Biochemist: The target is a YhcH/YjgK/YiaL family protein from Clostridium sardiniense: MIYGNLEYLKNFKGLEDKVKKALEFSKEKDLVNYAPGSYEIDGDDLFVNIVEYDTKEVSERFWEAHRDYIDVHVIFTGNEKIDYNFIKDLNFKEYVKKDDFVSLEGEAKQSLILGTDDFAVLYPEDAHMTALKVNGSEKVKKAIFKVKL

The starting design is a 91-residue minibinder: NEIDFKDFPGYDPKISKKFVLRQLERMERFLEKFAKENPEKKEKVNKYIKKVESIIEILESSKELDESQVLLYQLLVRAGGDVGAEDYFFQ

Folding the sequences together gives this model.
């Protein structure tokens, strides 16, 4: 898992080429003004979901991980908490291959708070529960890039 | 048409029929699961599922998406917020 901010992107070395491109794309494109939806960038190898939602309680959220894609989350506006654990330390429930979606249960080991221009890179071992309240419900707009492994 | 970003030649984010239809089918599967897990919301979610299915049918009728069809897709995605499920689909 990588946690950072776009202002310091140049300090991150050894990023996968398409992960680096996704982060540079977020810095240099006007994605905040894109309507929510799924956007193709490089076929199945790189796409981006522009998402807008209100943050929720843990009881309304779910654990997830992905096997075929790296997630790159970049916050444009608002703040959210992401609860984190290693996939090995959660209870596996199900994998739906068609959706590349691993369902899990368990407790967080760590939490991240993401605000404007903060990013998280989540690999297959990085289980996450997103869209959590920081201090109360607030609207978040973000990009979720999917980078094919 | 896609926005031309001169700093990233060949990497222009675009709404494409293939990706939109794939995402809508994925949304439908997650909505069915969401309805089962949230029976108090089942009627509202099922109405939204019918909208998703209707939009899939409209978009499948064209070889490429026109401007009005892109708008229908975008309005549908925003309406997911009224169901409280939009953050469920795009993970």
């Amino acid at each position: 898992m990588i946690y950072g901010n776009l202002e310091y992107l140049k300090n991150f070395k050894g990023l996968e080429d398409k992960v680096k491109k996704a982060l540079e794309f977020s810095k240099e494109k006007d994605l905040v003004n894109y309507a929510p939806g799924s956007y193709e960038i490089d076929g199945d190898d790189l796409f981006v979901n522009i998402v807008e939602y209100d943050t929720k309680e843990v009881s309304e959220r779910f654990w997830e991980a992905h096997r075929d894609y790296i997630d790159v989350h970049v916050i444009f506006t608002g703040n959210e908490k992401i609860d984190y654990n290693f996939i090995k330390d959660l209870n596996f429930k199900e994998y739906v291959k068609k959706d590349d979606f691993v369902s899990l249960e368990g407790e967080a080991k760590q939490s991240l708070i993401l605000g404007t221009d903060d990013f998280a890179v989540l690999y297959p071992e990085d289980a996450h529960m997103t869209a959590l309240k920081v201090n109360g419900s607030e609207k978040v707009k973000k990009a979720i890039f999917k980078v094919k492994l | 048409n896609e926005i031309d970003f001169k700093d990233f030649p060949g990497y222009d984010p675009k709404i494409s029929k293939k990706f939109v239809l794939r995402q809508l089918e994925r949304m439908e599967r997650f909505l069915e699961k969401f309805a089962k897990e949230n029976p108090e919301k089942k009627e509202k979610v099922n109405k939204y599922i019918k909208k998703v299915e209707s939009i899939i049918e409209i978009l499948e009728s064209s070889k490429e998406l026109d401007e009005s069809q892109v708008l229908l897709y975008q309005l549908l995605v925003r309406a997911g917020g009224d169901v409280g499920a939009e953050d469920y689909f795009f993970q």

What does the site look like?

Structural biologist: It centers on target strands carrying G37 to I41 and F47 to Y53. The target's F25, Y34 and F101 add aromatic surface, while D44, K56, R61 and D99 add charges. Every structure and binding effect here is computed, not measured. Each variant is compared with the template, the best design so far.

Biochemist: What does I15K do, in binder helix 1?

Structural biologist: It is predicted to improve binding greatly and becomes the template. I15 lay against target Y39, whereas K15 lies against E40. The pose shifts: binder Y11 and P13 lose contacts, E2 reaches target Y34 and A35, and binder I3 pairs its backbone with target N33. Lysine may suit its acidic neighbor, but the rearrangement could matter as much.

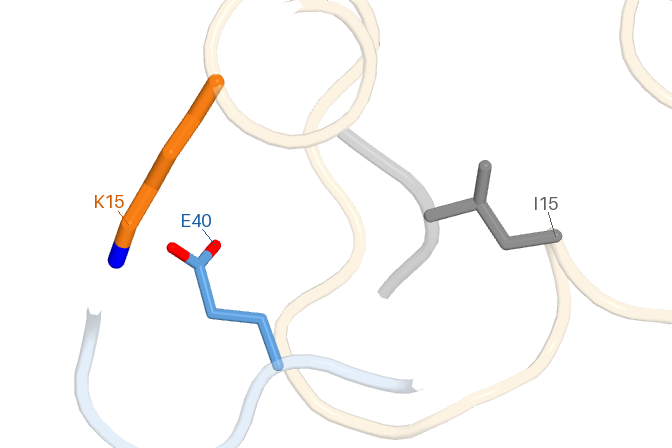
I15K near target E40, with the old binder overlaid on the new pose, the old side chain gray, the new orange and target residues blue. In every panel, a dashed line is a polar contact in that particular model; the discussion ignores those that don't recur across predictions.

Biochemist: With K15 in place, what about F19W+K33G+F90Y, in helices 1 and 4?

Structural biologist: It comes out far behind in the prediction. Binder F19 covered target S38 to E40 and F47, K33 hydrogen-bonded to target S103, and F90 touched target G37, N49 and V51. No reliable pose emerges, so contacts cannot identify the cause.

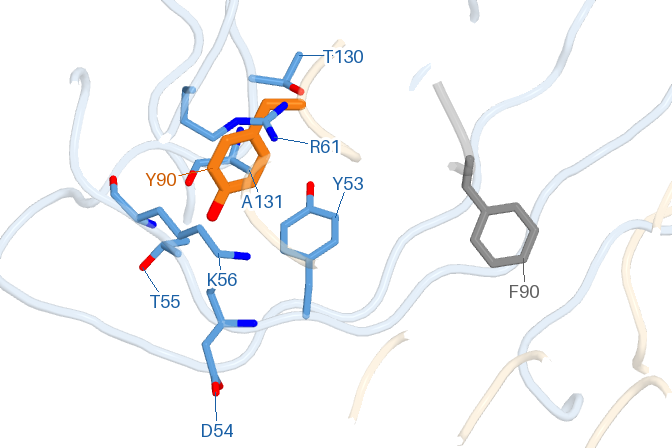
F90Y overlaid on the earlier pose, near target Y53, K56 and R61.

Biochemist: And K6Y, in the N-terminal loop?

Structural biologist: That is computed to be unfavorable. Neither side chain holds a steady target contact. Nearby, binder E2 loses target Y34 and I3 loses its backbone bond to target A35, suggesting an indirect effect.

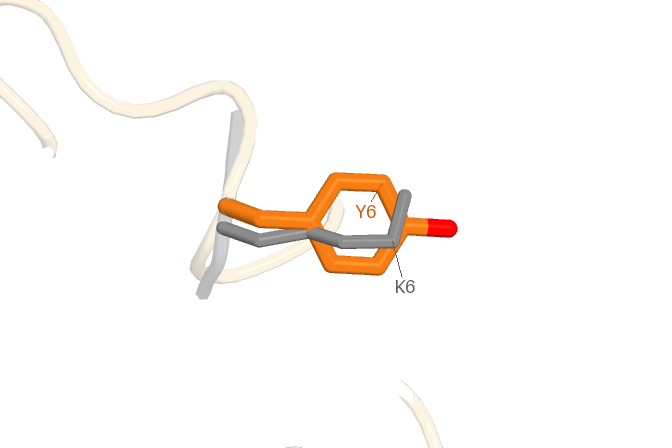
K6Y, with no target residue close enough to draw.

Biochemist: What about F8W, in the same loop?

Structural biologist: It is about level by the score, so the template keeps F8. That ring sits among target F25, Y34, Y39, I41 and V48. Tryptophan keeps these partners, adding target L31 and a hydrogen bond to the E40 backbone. The hydrophobic patch apparently accepts a larger ring without rewarding it.

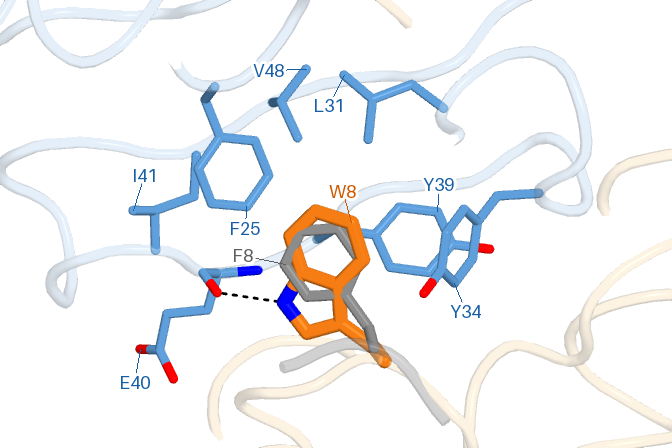
F8W among target F25, L31, Y34, Y39 and I41.

Biochemist: How does F5A+F19K+F30M fare, across that loop and helix 1?

Structural biologist: It is far inferior by the score. Binder position 5 loses target Y39, and position 30 loses target D99 and F101. In a shifted pose, K19 forms salt bridges with target E40 and D44, which apparently cannot replace the combined aromatic packing.

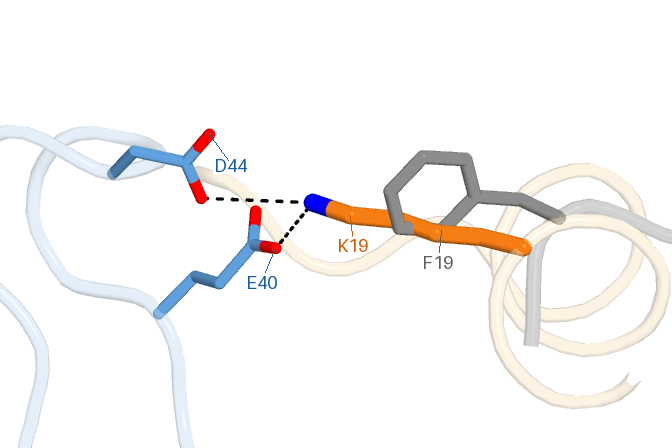
F19K near target E40 and D44, with the old binder overlaid on the new pose.

Biochemist: What happens with F8P?

Structural biologist: It is predicted to impair binding severely. Of the target's hydrophobic patch, proline retains only Y34, and the pose shifts, costing binder E2 and I3 contacts. Proline is probably too small to fill the patch and may also constrain the loop.

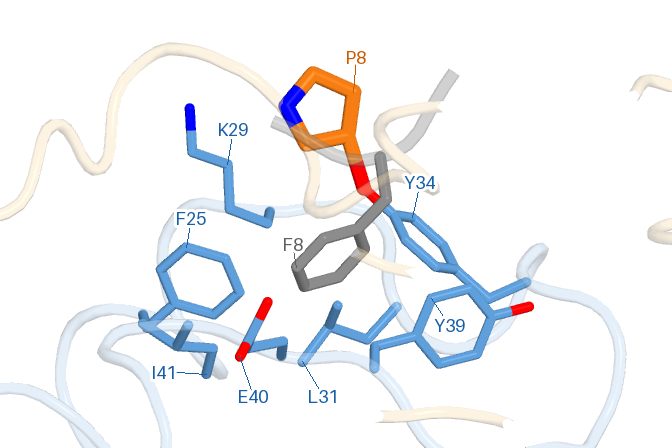
F8P near target F25, Y34 and Y39.

Biochemist: And Y73S, in helix 3?

Structural biologist: This is computed to be strongly unfavorable. Y73 rested on target G37 and hydrogen-bonded to the S38 backbone, while serine makes no lasting contact. Glycine leaves backbone exposed for a ring to cover, and serine's hydroxyl presumably cannot reach it.

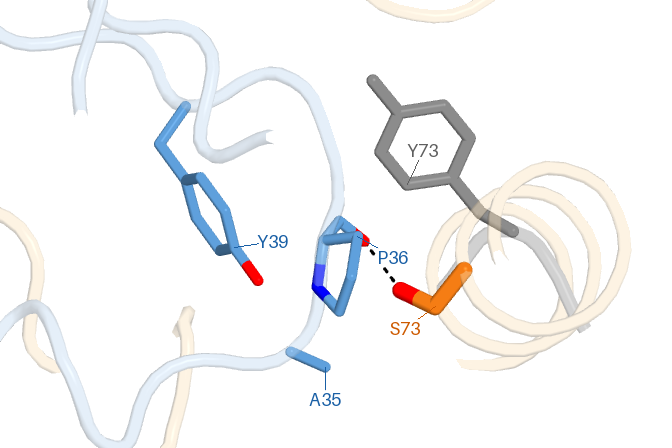
Y73S near target A35, P36 and Y39, with the old binder overlaid on the new pose.

Biochemist: What about Q91S, at the C-terminus?

Structural biologist: Predicted binding is essentially unchanged, and the template stays. Q91 touched target F62, E64 and F101, with a backbone hydrogen bond to K146. Serine instead hydrogen-bonds to target E64, seemingly an even trade.

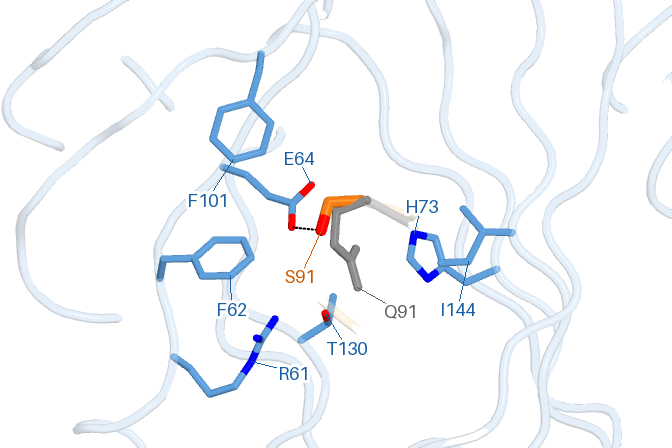
Q91S near target F62, E64 and F101.

Biochemist: And its neighbor, F90R?

Structural biologist: It comes out behind in the prediction. Position 90 leaves target G37, N49 and V51 for Y53, A131 and I144, while binder F89 moves onto target G37 and V51. The arginine lies near target R61, so charge repulsion may contribute.

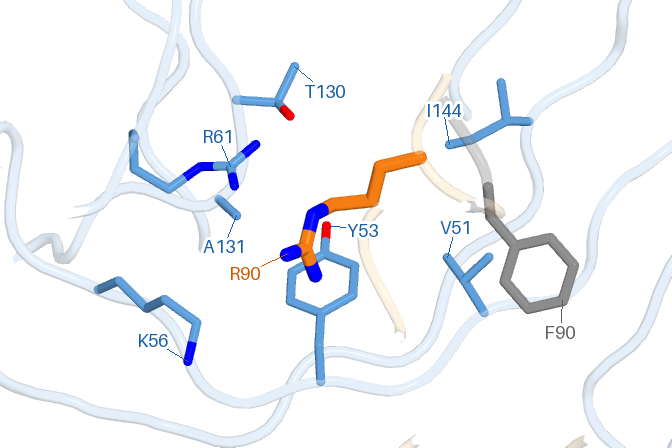
F90R near target Y53, R61, A131 and I144.

Biochemist: What does D87E+F90L+Q91Y do at that end?

Structural biologist: It is inferior by the score. E87 keeps the salt bridge to target R61 but loses K56 and Y53. L90 meets target V51, Y53 and A131, and Y91 trades target F62 and E64 for D99. The lost salt bridge may matter, but no substitution is isolated.

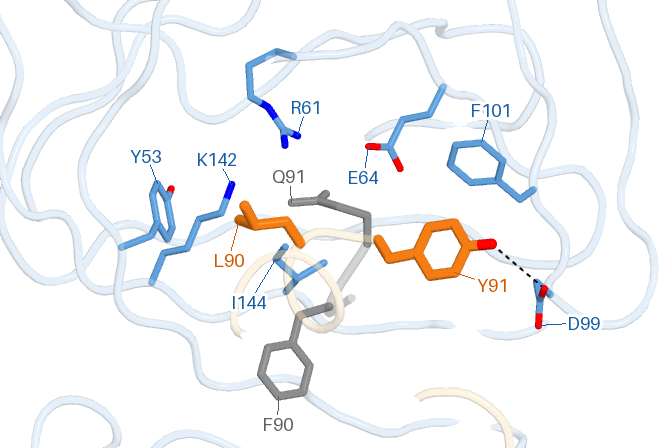
F90L+Q91Y near target Y53, D99 and F101.

Biochemist: How about E2K+F90L+Q91S, changing both ends?

Structural biologist: It comes out roughly even in the prediction and is not kept. K2 gains a salt bridge to target D30 and backbone bonds to N33 and A35, while binder I3 loses contacts. L90 keeps phenylalanine's partners, and S91 keeps the backbone bond to target K146. Gains and losses may cancel.

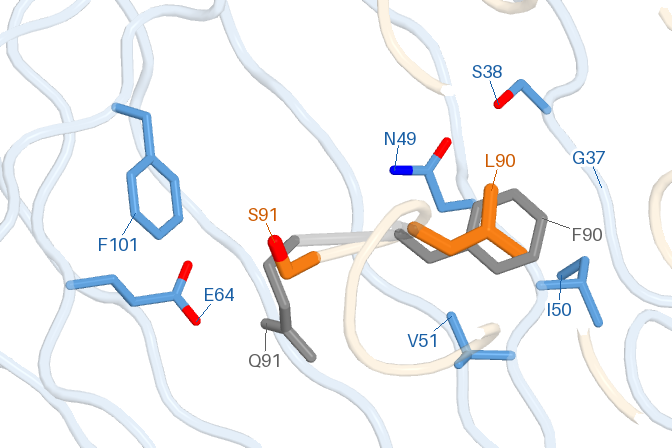
F90L+Q91S near target G37, N49, V51 and E64.

Biochemist: And F8Y+R22M+R29I, in the loop and helix 1?

Structural biologist: This variant is predicted to impair binding greatly. In a different pose, Y8 loses target F25, I41 and V48. The arginines' salt bridges to target D44 and D99 also vanish. Either loss could contribute.

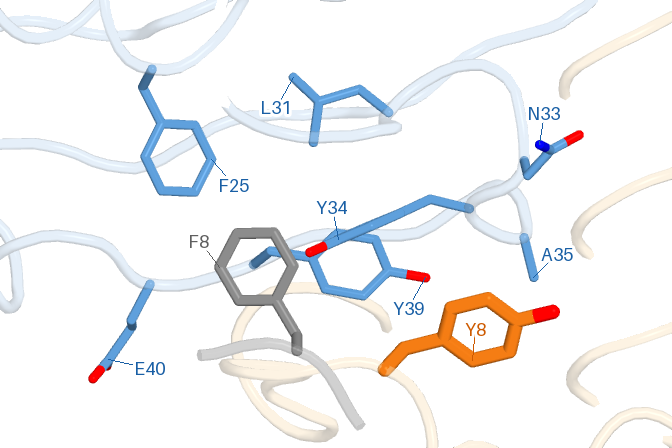
F8Y near target Y34, A35 and Y39.

Biochemist: What about K15S+F19Y+E86I, in helices 1 and 4?

Structural biologist: By the score, it is far inferior. K15 touched target E40, F19 the target surface around Y39 and F47, and E86 target Y53. The variant cannot be placed confidently, leaving the result structurally unexplained.

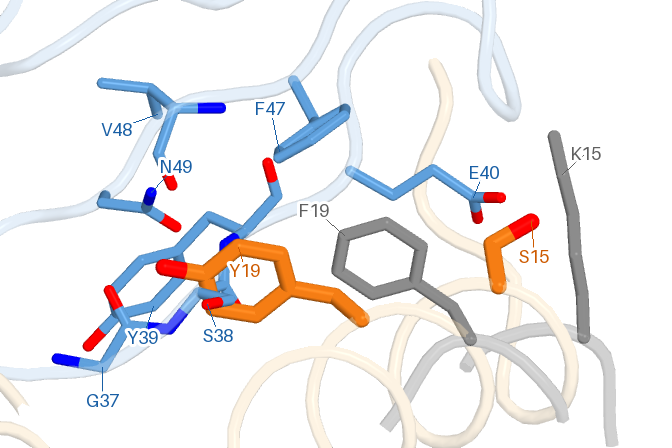
K15S+F19Y overlaid on the earlier pose, near target Y39, E40 and F47.

Biochemist: How does E2Q+R29Y+Y88V fare?

Structural biologist: It is computed to be highly unfavorable. Q2 keeps target A35 but loses Y34. Y29 lies against target V96 and D99 without arginine's salt bridge, and V88, in helix 4, loses target F62. Both charge pairing and aromatic reach may count.

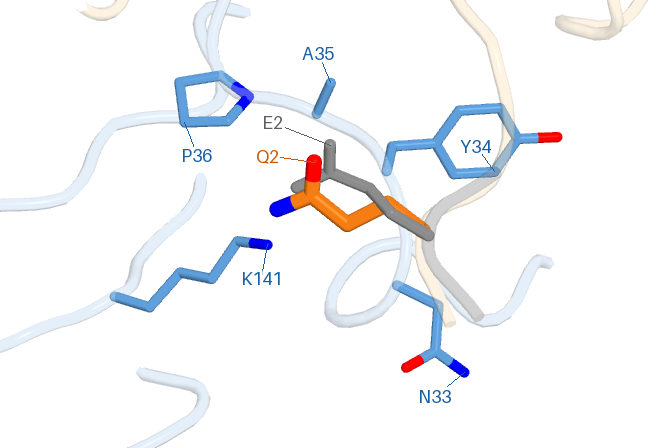
E2Q near target N33, Y34 and A35.

Biochemist: And I3T+F19N+R78H?

Structural biologist: The prediction puts it far behind. T3 loses the backbone bond to target A35. N19 hydrogen-bonds to target S38 but gives up Y39 and F47. In helix 3, R78 touched target P36 and formed a salt bridge with E52, which the shorter, mostly neutral histidine only grazes.

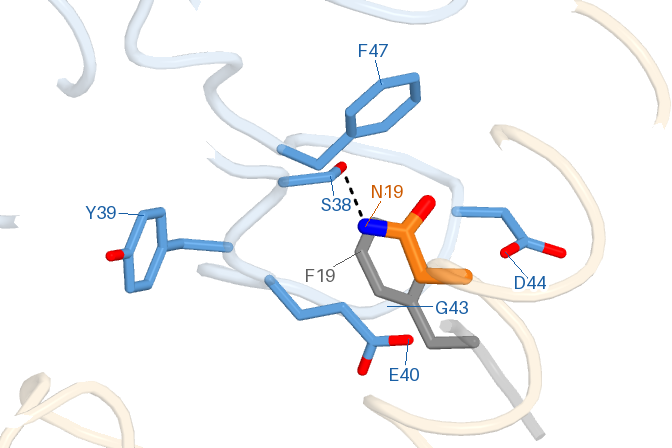
F19N near target S38, E40 and F47.

Biochemist: What about E2K+F19L+D87A?

Structural biologist: It is predicted to impair binding sharply. L19 keeps phenylalanine's partners, but A87 loses the salt bridges to target K56 and R61. K2 has no stable contact here, and binder I3 loses its backbone pairing. The cause therefore need not lie at position 19.

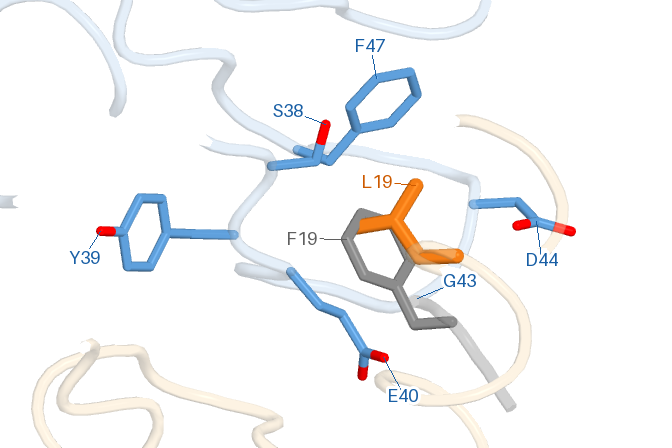
F19L near target S38, Y39, E40 and F47.

Biochemist: What does I3V+V77E+F90A do?

Structural biologist: It is much inferior by the score. V3 retains only target Y34, and A90 offers little surface to target V51 and Y53. In helix 3, V77 covered target P36 and G37, whereas glutamate sits near target E52 and probably repels it.

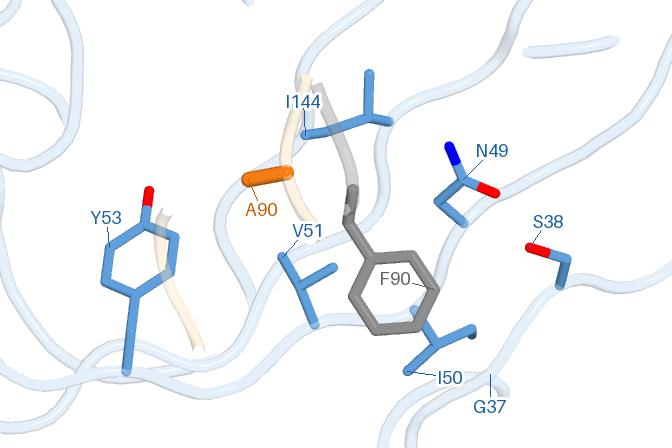
F90A near target N49, V51 and Y53.

Biochemist: And F19D+R29T+R78L?

Structural biologist: That combination is computed to be very unfavorable. The binder adopts another pose, with D19 disengaged, T29 barely reaching target K98 and D99, and L78 on target Y39. Both arginine salt bridges are gone, and aspartate plausibly suits the area around target E40 poorly.

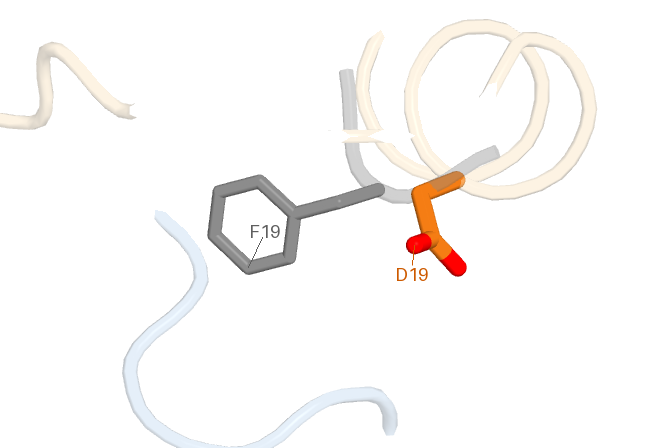
F19D, with the old binder overlaid on the new pose and no target residue close enough to draw.

Biochemist: How about I3L+F90L+Q91S?

Structural biologist: It comes out ahead in the prediction and becomes the template. L3 keeps the backbone bonds to target N33 and A35. L90 moves to target V51, Y53 and A131, with binder F89 taking its former place. S91 makes backbone bonds to target H66 and K146, and binder P9 gains target F25 and K29. Since F90L+Q91S was level alongside E2K, the N-terminal context seems to matter, but I3L is never tested alone.

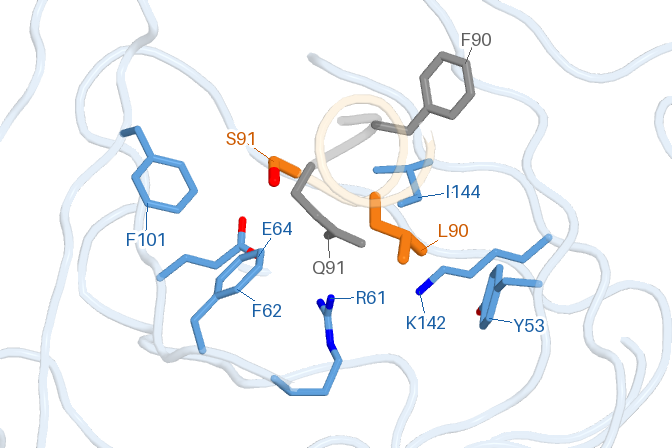
F90L+Q91S near target Y53, F62 and F101.

Biochemist: Which design is best overall?

Structural biologist: That one, which carries I3L+I15K+F90L+Q91S and is far superior to the start by the score: NELDFKDFPGYDPKKSKKFVLRQLERMERFLEKFAKENPEKKEKVNKYIKKVESIIEILESSKELDESQVLLYQLLVRAGGDVGAEDYFLS

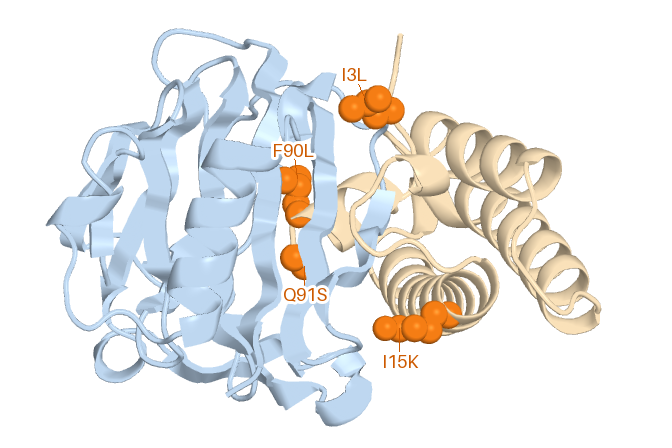
The final complex, with the target pale blue, the binder pale orange and the substituted side chains as orange spheres.

Biochemist: So what does this target want from a binder?

Structural biologist: The predictions favor phenylalanine or tryptophan at binder position 8 for the target's hydrophobic patch, and tyrosine at 73 over target G37. They prefer lysine to isoleucine at 15, perhaps through the pose, since K15 has no steady contact in the final design. Single substitutions argue against proline at 8, serine at 73, tyrosine at 6 and arginine at 90.

Less certainly, combined substitutions favor a hydrophobic residue at binder position 19 and backbone pairing from position 3 to target N33 and A35, with leucine at 3 and 90 and serine at 91 working together. They also favor keeping the salt bridges from binder R22, R29, R78 and D87 to target D44, D99, E52 and R61, respectively, and avoiding acidic residues at binder positions 19 and 77.